# Minibinder variants against a Klebsiella pneumoniae IclR-ED domain-containing protein

The target was an IclR-ED domain-containing protein from Klebsiella pneumoniae.

Target sequence: MGSGCPFSVPPGRLWLASLPEAECETVLQRITREQRTPYTVTDIASLMEKIAQVRRQGYATIEQEFEIGMLVLAVPLTDREGTWWGALSLTSHQSRTSLEALCRDHLDLLYSAQAMLVG

Starting minibinder: QKIKKIKFYKKGGKLFIQFEFNGKTYIREAELLPDSPFVRISAIKIESEDDSDVDVSLWLKKKLFN

All structures and binding outcomes here were predicted by computation, and none was checked by experiment.

## Variant 1: L60I/L64I

Binder L60 lay in strand 5 and L64 in a loop. Their contacts were unknown, because the starting design, the first parent, could not be placed reliably on the target. L60I/L64I had no appreciable effect on predicted binding. The placement stayed uncertain, suggesting that reshaping these two hydrophobic side chains was not enough to settle it.

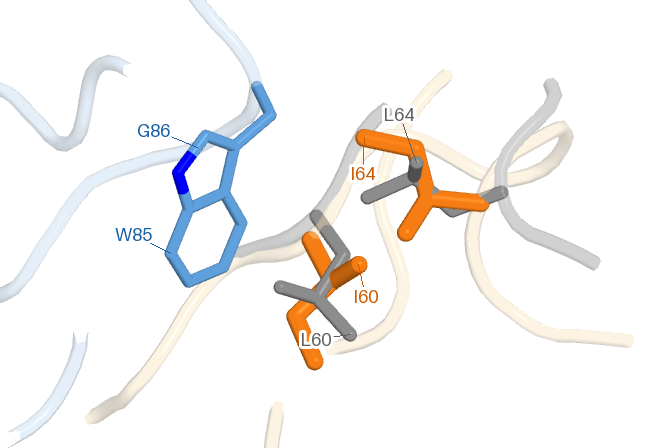
L60I/L64I near target W85 and G86, with old side chains in gray, new ones in orange and target residues in blue. Only one of the repeated predictions is pictured each time, with dashes for its possible hydrogen bonds; the text counts only contacts that most of the models share.

## Variant 2: L33M/L64F

Binder L33 and L64 were loop residues with no assignable partners. When L33M/L64F was introduced into the parent, predicted binding held steady. The flexible methionine and larger aromatic ring produced no defined binding mode, and they were not kept.

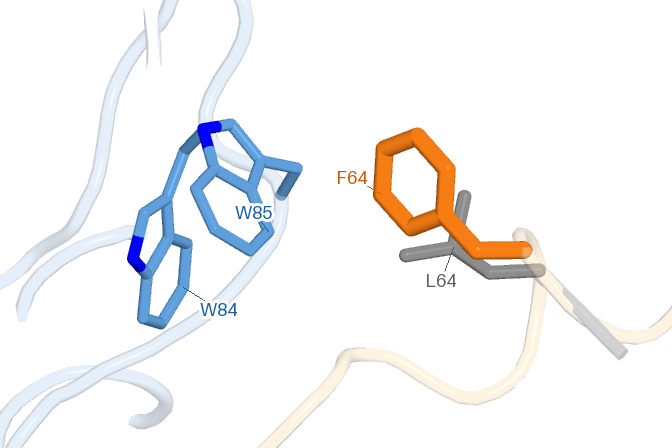
L64F with target W84 and W85.

## Variant 3: S57P/W59Q

This variant modelled S57P/W59Q, at two strand 5 positions whose contacts were unresolved, and it appeared to impair binding. The mutant had no dependable placement either and was dropped. Proline removes a backbone NH used in strand pairing, and glutamine gives up tryptophan's broad nonpolar face, so either could have been responsible.

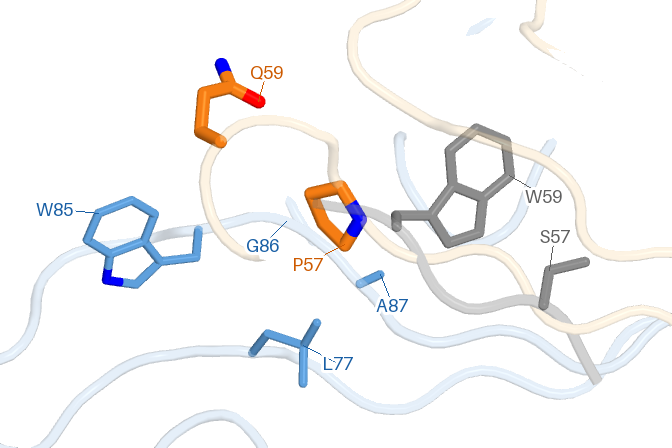
S57P/W59Q near target L77, W85, G86 and A87, with the parent overlaid on the new pose.

## Variant 4: Q1D

Q1D put a negative side chain on the binder's first residue, which had no known partner. For this mutant, predicted target binding was preserved. The complex remained too uncertain to interpret, and Q1 stayed.

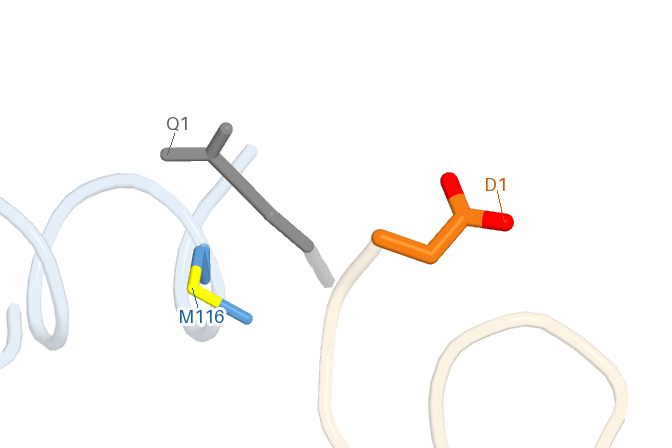
Q1D and target M116, with the parent overlaid on the new pose.

## Variant 5: L58I

L58I altered a strand 5 leucine whose contacts were undetermined. In the model, it rendered the binder no more or less sticky toward the target. Isoleucine generally suits strands, but this conservative change brought no clear docking and was set aside.

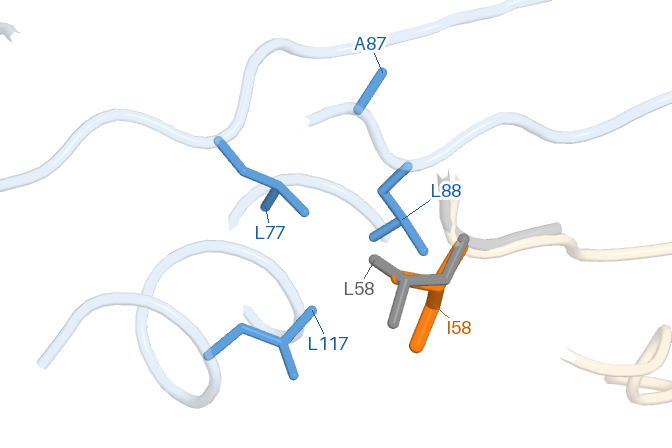
L58I with target L77, A87, L88 and L117.

## Variant 6: F38W/L60K

Binder F38 in strand 4 and L60 in strand 5 had no established target contacts. With the binder carrying F38W/L60K, its affinity was predicted to fall. No trustworthy pose emerged to show why. Extra bulk at position 38 or a charge at the formerly hydrophobic position 60 could have hurt, and the pair was rejected.

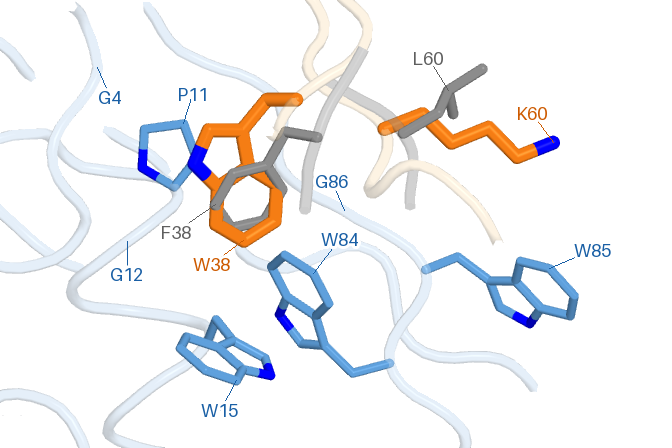
F38W/L60K with target residues including P11, W15, W84 and W85.

## Variant 7: Q1R/S57L

Terminal Q1 and strand 5 S57 were polar binder residues without identifiable partners. Q1R/S57L made no real difference to computed binding. Adding a positive charge and a hydrophobic side chain left the placement unresolved, so the parent was retained.

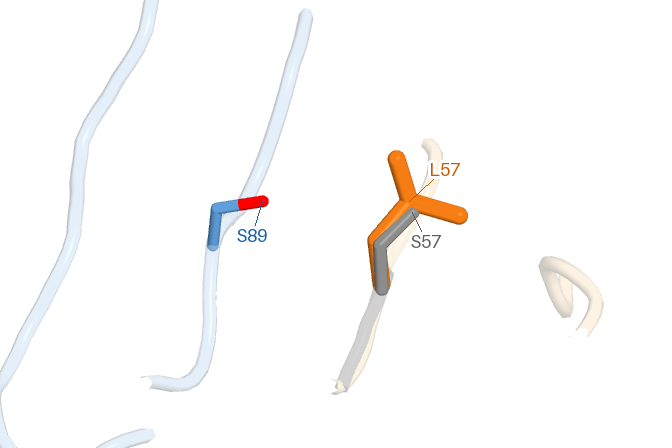
S57L beside target S89.

## Variant 8: D55E

Binder D55, in strand 5, had no assignable contacts. When D55E was introduced into the parent, modelled binding held steady. E55 did form a backbone-to-backbone hydrogen bond with target T91, a hint that strand 5 could pair with the target. Such a bond does not use the side chain, which may be why a longer acid offered no advantage. The mutation was not kept.

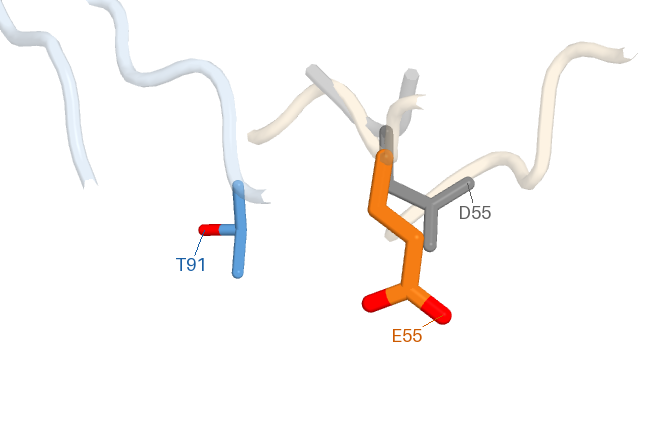
D55E beside target T91.

## Variant 9: F38W

Here F38W was modelled alone, at a strand 4 site with unresolved contacts, and it appeared to leave binding unaffected. The pose remained uncertain and F38 stayed. By comparison, the decline in variant 6 probably involved L60K. Since isoleucine had been tolerated there, binder position 60 seemed to prefer a hydrophobic residue.

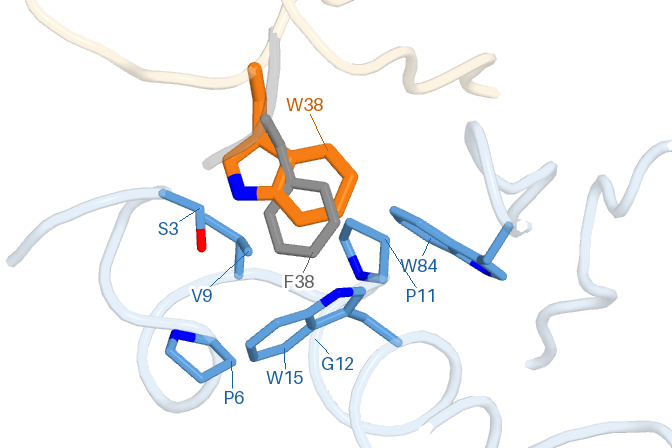
F38W with target residues including P6, V9, P11, W15 and W84.

## Variant 10: D35E/D55S

D35E/D55S lengthened a binder loop acid and removed the strand 5 acid, neither of which had known partners. The mutant's predicted target binding was preserved. It yielded no reliable contacts to interpret and was not carried forward.

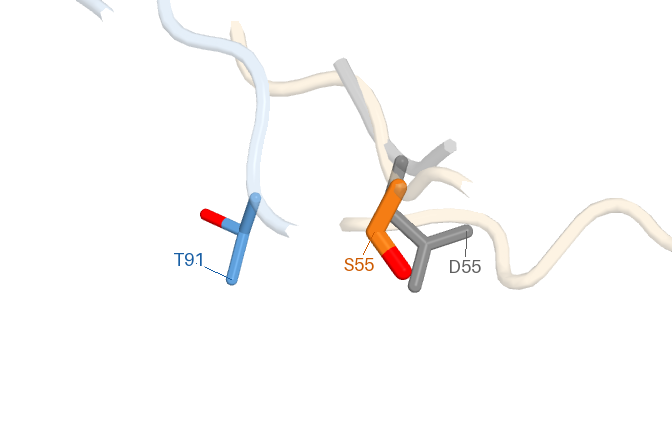
D55S beside target T91.

## Variant 11: L33M/F38Y

Binder loop residue L33 and strand 4 residue F38 lacked defined contacts in the parent. L33M/F38Y left the binder's computed stickiness about where it had been. Y38 rested against target V9, P11 and W84, while M33 found no consistent partner. That nonpolar patch looked suitable for an aromatic ring, but the contacts brought no net gain and the parent stood.

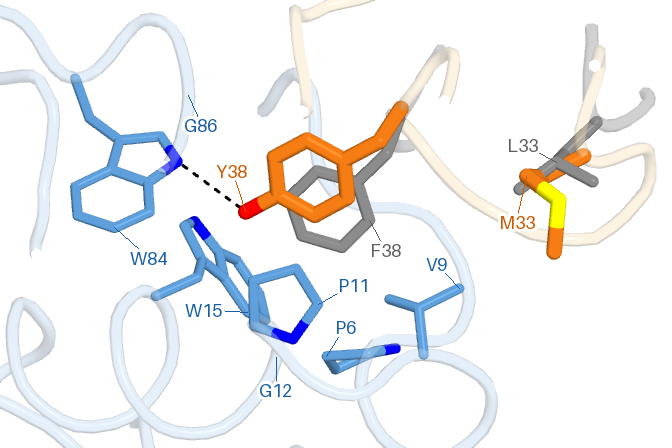
L33M/F38Y with target residues including V9, P11, W15 and W84.

## Variant 12: D55F/K61G

D55F/K61G removed two strand 5 charges whose partners were unknown. With both mutations, affinity for the target was expected to hold steady. The variant could not be placed reliably and was set aside. Tolerance of such drastic changes may only have meant that the parent had little interface to lose.

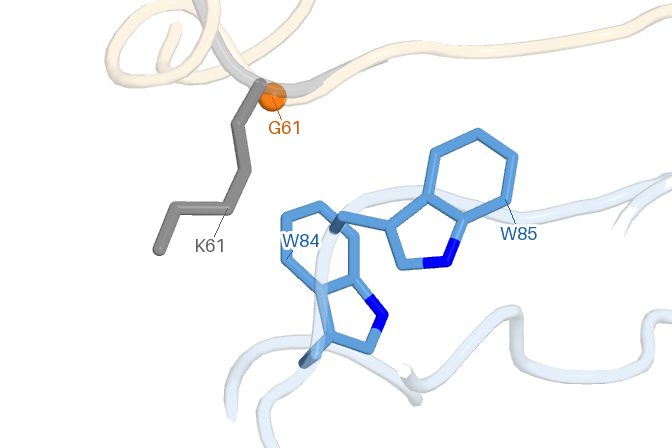
K61G with target W84 and W85.

## Variant 13: K2R/I3P

K2 and I3 sat in the binder's N-terminal loop, without defined contacts. K2R/I3P greatly improved predicted binding and became the parent.

The binder now took a well-defined pose. R2 formed a salt bridge with target D79, and both R2 and P3 lay against target W85. Arginine can pair with a carboxylate while contacting an aromatic ring, and proline both stiffens a loop and stacks well on tryptophan. Together they plausibly anchored the terminus, although their separate contributions were not tested.

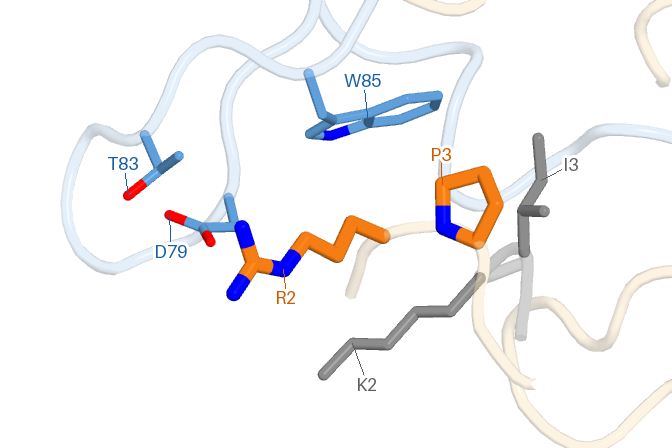
K2R/I3P near target D79, T83 and W85, with the earlier binder overlaid on the variant's pose.

## Variant 14: L33D/V54I

In the new parent, loop residue L33 grazed target G4 and V9, and strand 5 residue V54 packed against target L90. When L33D/V54I was introduced, predicted binding stayed level.

D33 contacted target G4 and hydrogen-bonded to its backbone, while I54 reached target L102 and H106 as well as L90. The added contacts did not translate into a gain, perhaps because partly desolvating an aspartate has its own cost. Neither mutation was kept.

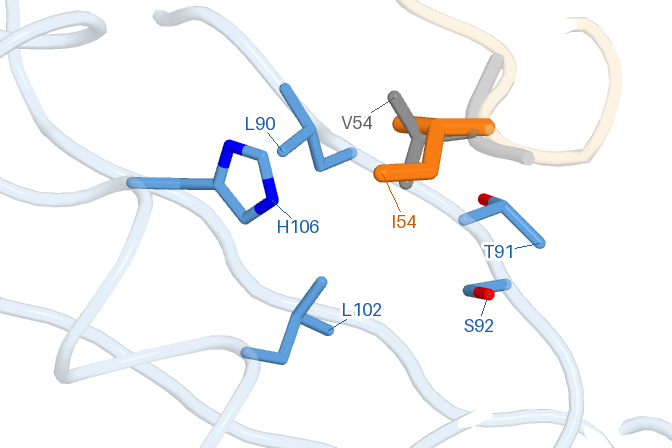
V54I with target L90, T91, S92, L102 and H106.

## Variant 15: N22H/D53E

Binder loop residue N22 brushed target Q114 and A115, and D53 in strand 5 made backbone-mediated hydrogen bonds with target S92 and R96. N22H/D53E was modelled, and it appeared to impair binding.

H22 only skimmed target M116 and L117, and E53 had no stable partner. Elsewhere, binder F38 gained packing with target P6, V9 and G12, but binder Y26, D35 and P37 lost theirs with target V118, C5 and W15, respectively. Losing the hydrogen bonds at position 53 was a plausible cause, though N22H could not be excluded. The parent was retained.

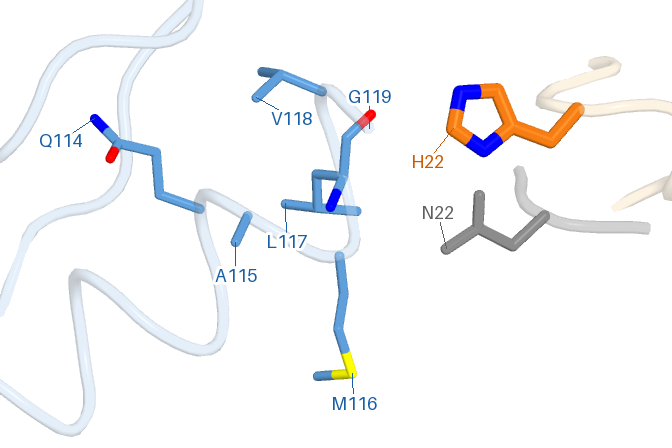
N22H beside target residues Q114 through G119.

## Variant 16: I6M/E49H

I6M/E49H changed two binder loop residues: I6, which had no lasting target contact, and E49, which hydrogen-bonded to target H106. The mutant's predicted binding was enhanced, and it became the parent.

The pose shifted. M6 packed against target L117, while H49 gave up the hydrogen bond and lightly touched target D105. Binder P3, F19 and F21 gained contacts with target V118, L117 and A113, respectively. Binder R2 and F21 left target W85, and binder Y26 left target V118. Better coverage of the target's hydrophobic C-terminal helix may have outweighed the losses, but neither mutation could be credited alone.

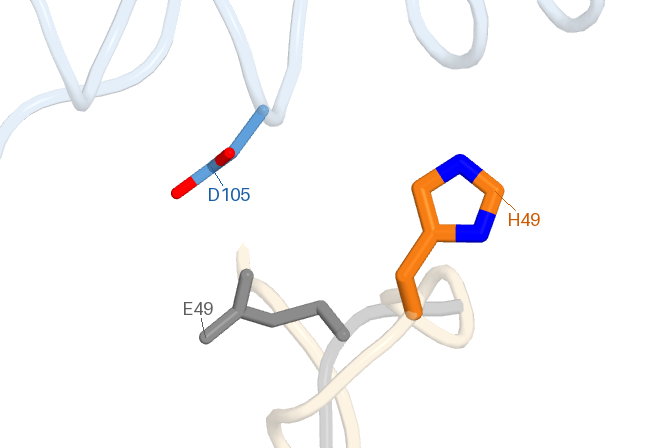
E49H and target D105, with the earlier binder overlaid on the variant's pose.

## Variant 17: D55I

Binder D55 made only glancing contact with target S89 and L90. In the prediction, D55I rendered the binder stickier toward the target, and it was carried forward.

I55 touched the same residues just as lightly, so local contacts did not explain the gain. Farther away, binder K4 formed a salt bridge with target E81, and binder K5 and D35 packed against target V118 and C5. Binder P3, M6 and N22 lost their packing with target V118, L117 and M116, respectively.

Isoleucine favors strands more than aspartate does and may have steadied strand 5. Glutamate, serine and strand-friendly phenylalanine had brought no gain here, but all were tried in the poorly docked starting design, the last two alongside other mutations.

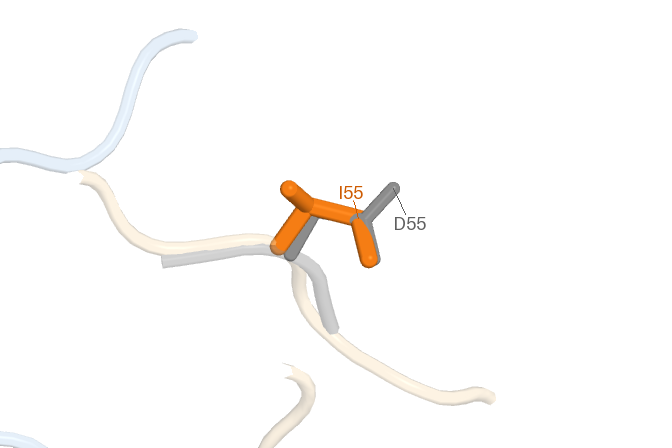
D55I, with no target residue near enough to be drawn.

## Variant 18: Q1D/K61T

Binder Q1 scarcely reached target W85. Binder K61, in strand 5, lay against target W84 and W85, hydrogen-bonded to the backbone of W84 and paired its own backbone with that of W85. With the binder carrying Q1D/K61T, its affinity was predicted to fall sharply, and the parent was kept.

T61 retained the W85 interactions but lost those with W84, and D1 sat near the like-charged target E81. The salt bridge from binder K4 to E81 disappeared, as did the packing of binder K5 and F21 against target V118 and L117. New contacts from binder M6 to target W85 and L117, and from binder F38 to target V9, did not compensate.

Charge repulsion and the loss of lysine's reach were both plausible causes. Q1D alone and K61G within a pair had been neutral earlier, probably because that parent had no settled interface to disrupt.

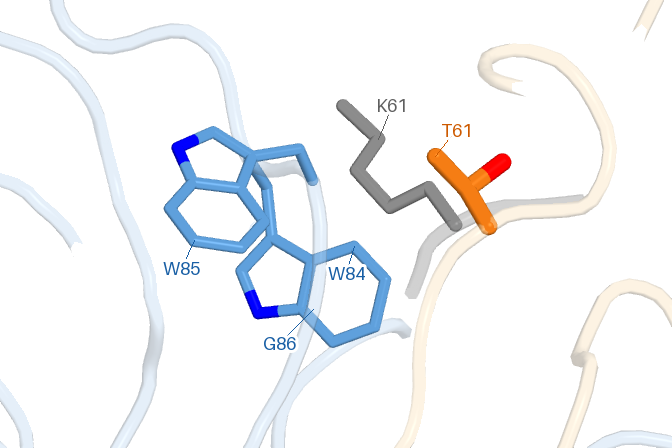
K61T with target W84, W85 and G86.

## Final design

The best design was variant 17, carrying K2R/I3P/I6M/E49H/D55I. Its predicted binding was far better than that of the start, and its interface was modelled with confidence.

Final sequence: QRPKKMKFYKKGGKLFIQFEFNGKTYIREAELLPDSPFVRISAIKIESHDDSDVIVSLWLKKKLFN

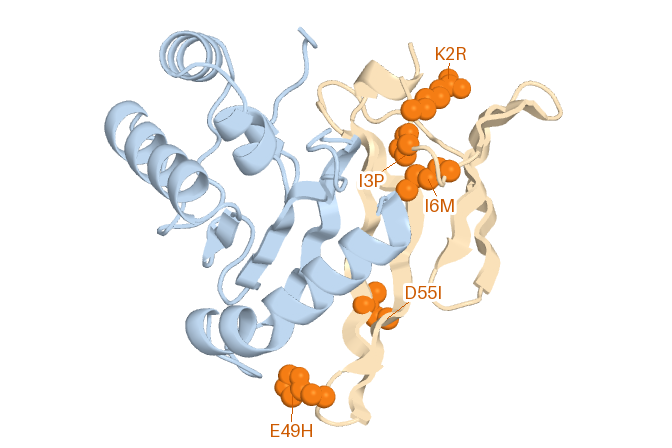
The final complex, with the target in pale blue, the binder in pale orange and side chains that differ from the start as orange spheres.

## What the predictions favored for this target

The favored interface was built around strand pairing, with the backbones of binder S57, W59 and K61 bonded to those of target S89, A87 and W85. Aliphatic side chains at binder V54, V56 and L58 covered target L88 and L90 and reached H106 and L110.

Hydrophobic residues covered the surrounding surface. Aromatic F38 and W59 on the binder, helped by P37, occupied the patch that included target P6, V9, P10, P11, W15 and W84, while binder D35 paired its backbone with target C5. Binder F19, F21, I44 and I46 covered the helix bearing target L109, A113, M116 and L117. Most of these preferences were read from the final model and were not tested singly.

Around target W85 and E81, the predictions favored a proline-containing, positively charged binder N-terminus. Binder P3 joined L64 on target W85, binder K4 paired with target E81, and binder K5 engaged target M116 and V118. They also favored isoleucine over aspartate at binder position 55, and apparently a long lysine at 61. Binder R2, M6 and H49 arrived in beneficial pairs but were not among the final interface contacts.

The changes to avoid, all inferred from paired mutations, were proline at binder position 57 with loss of W59, lysine at hydrophobic position 60, N22H/D53E, and an acid near target E81 combined with a shortened side chain at binder position 61.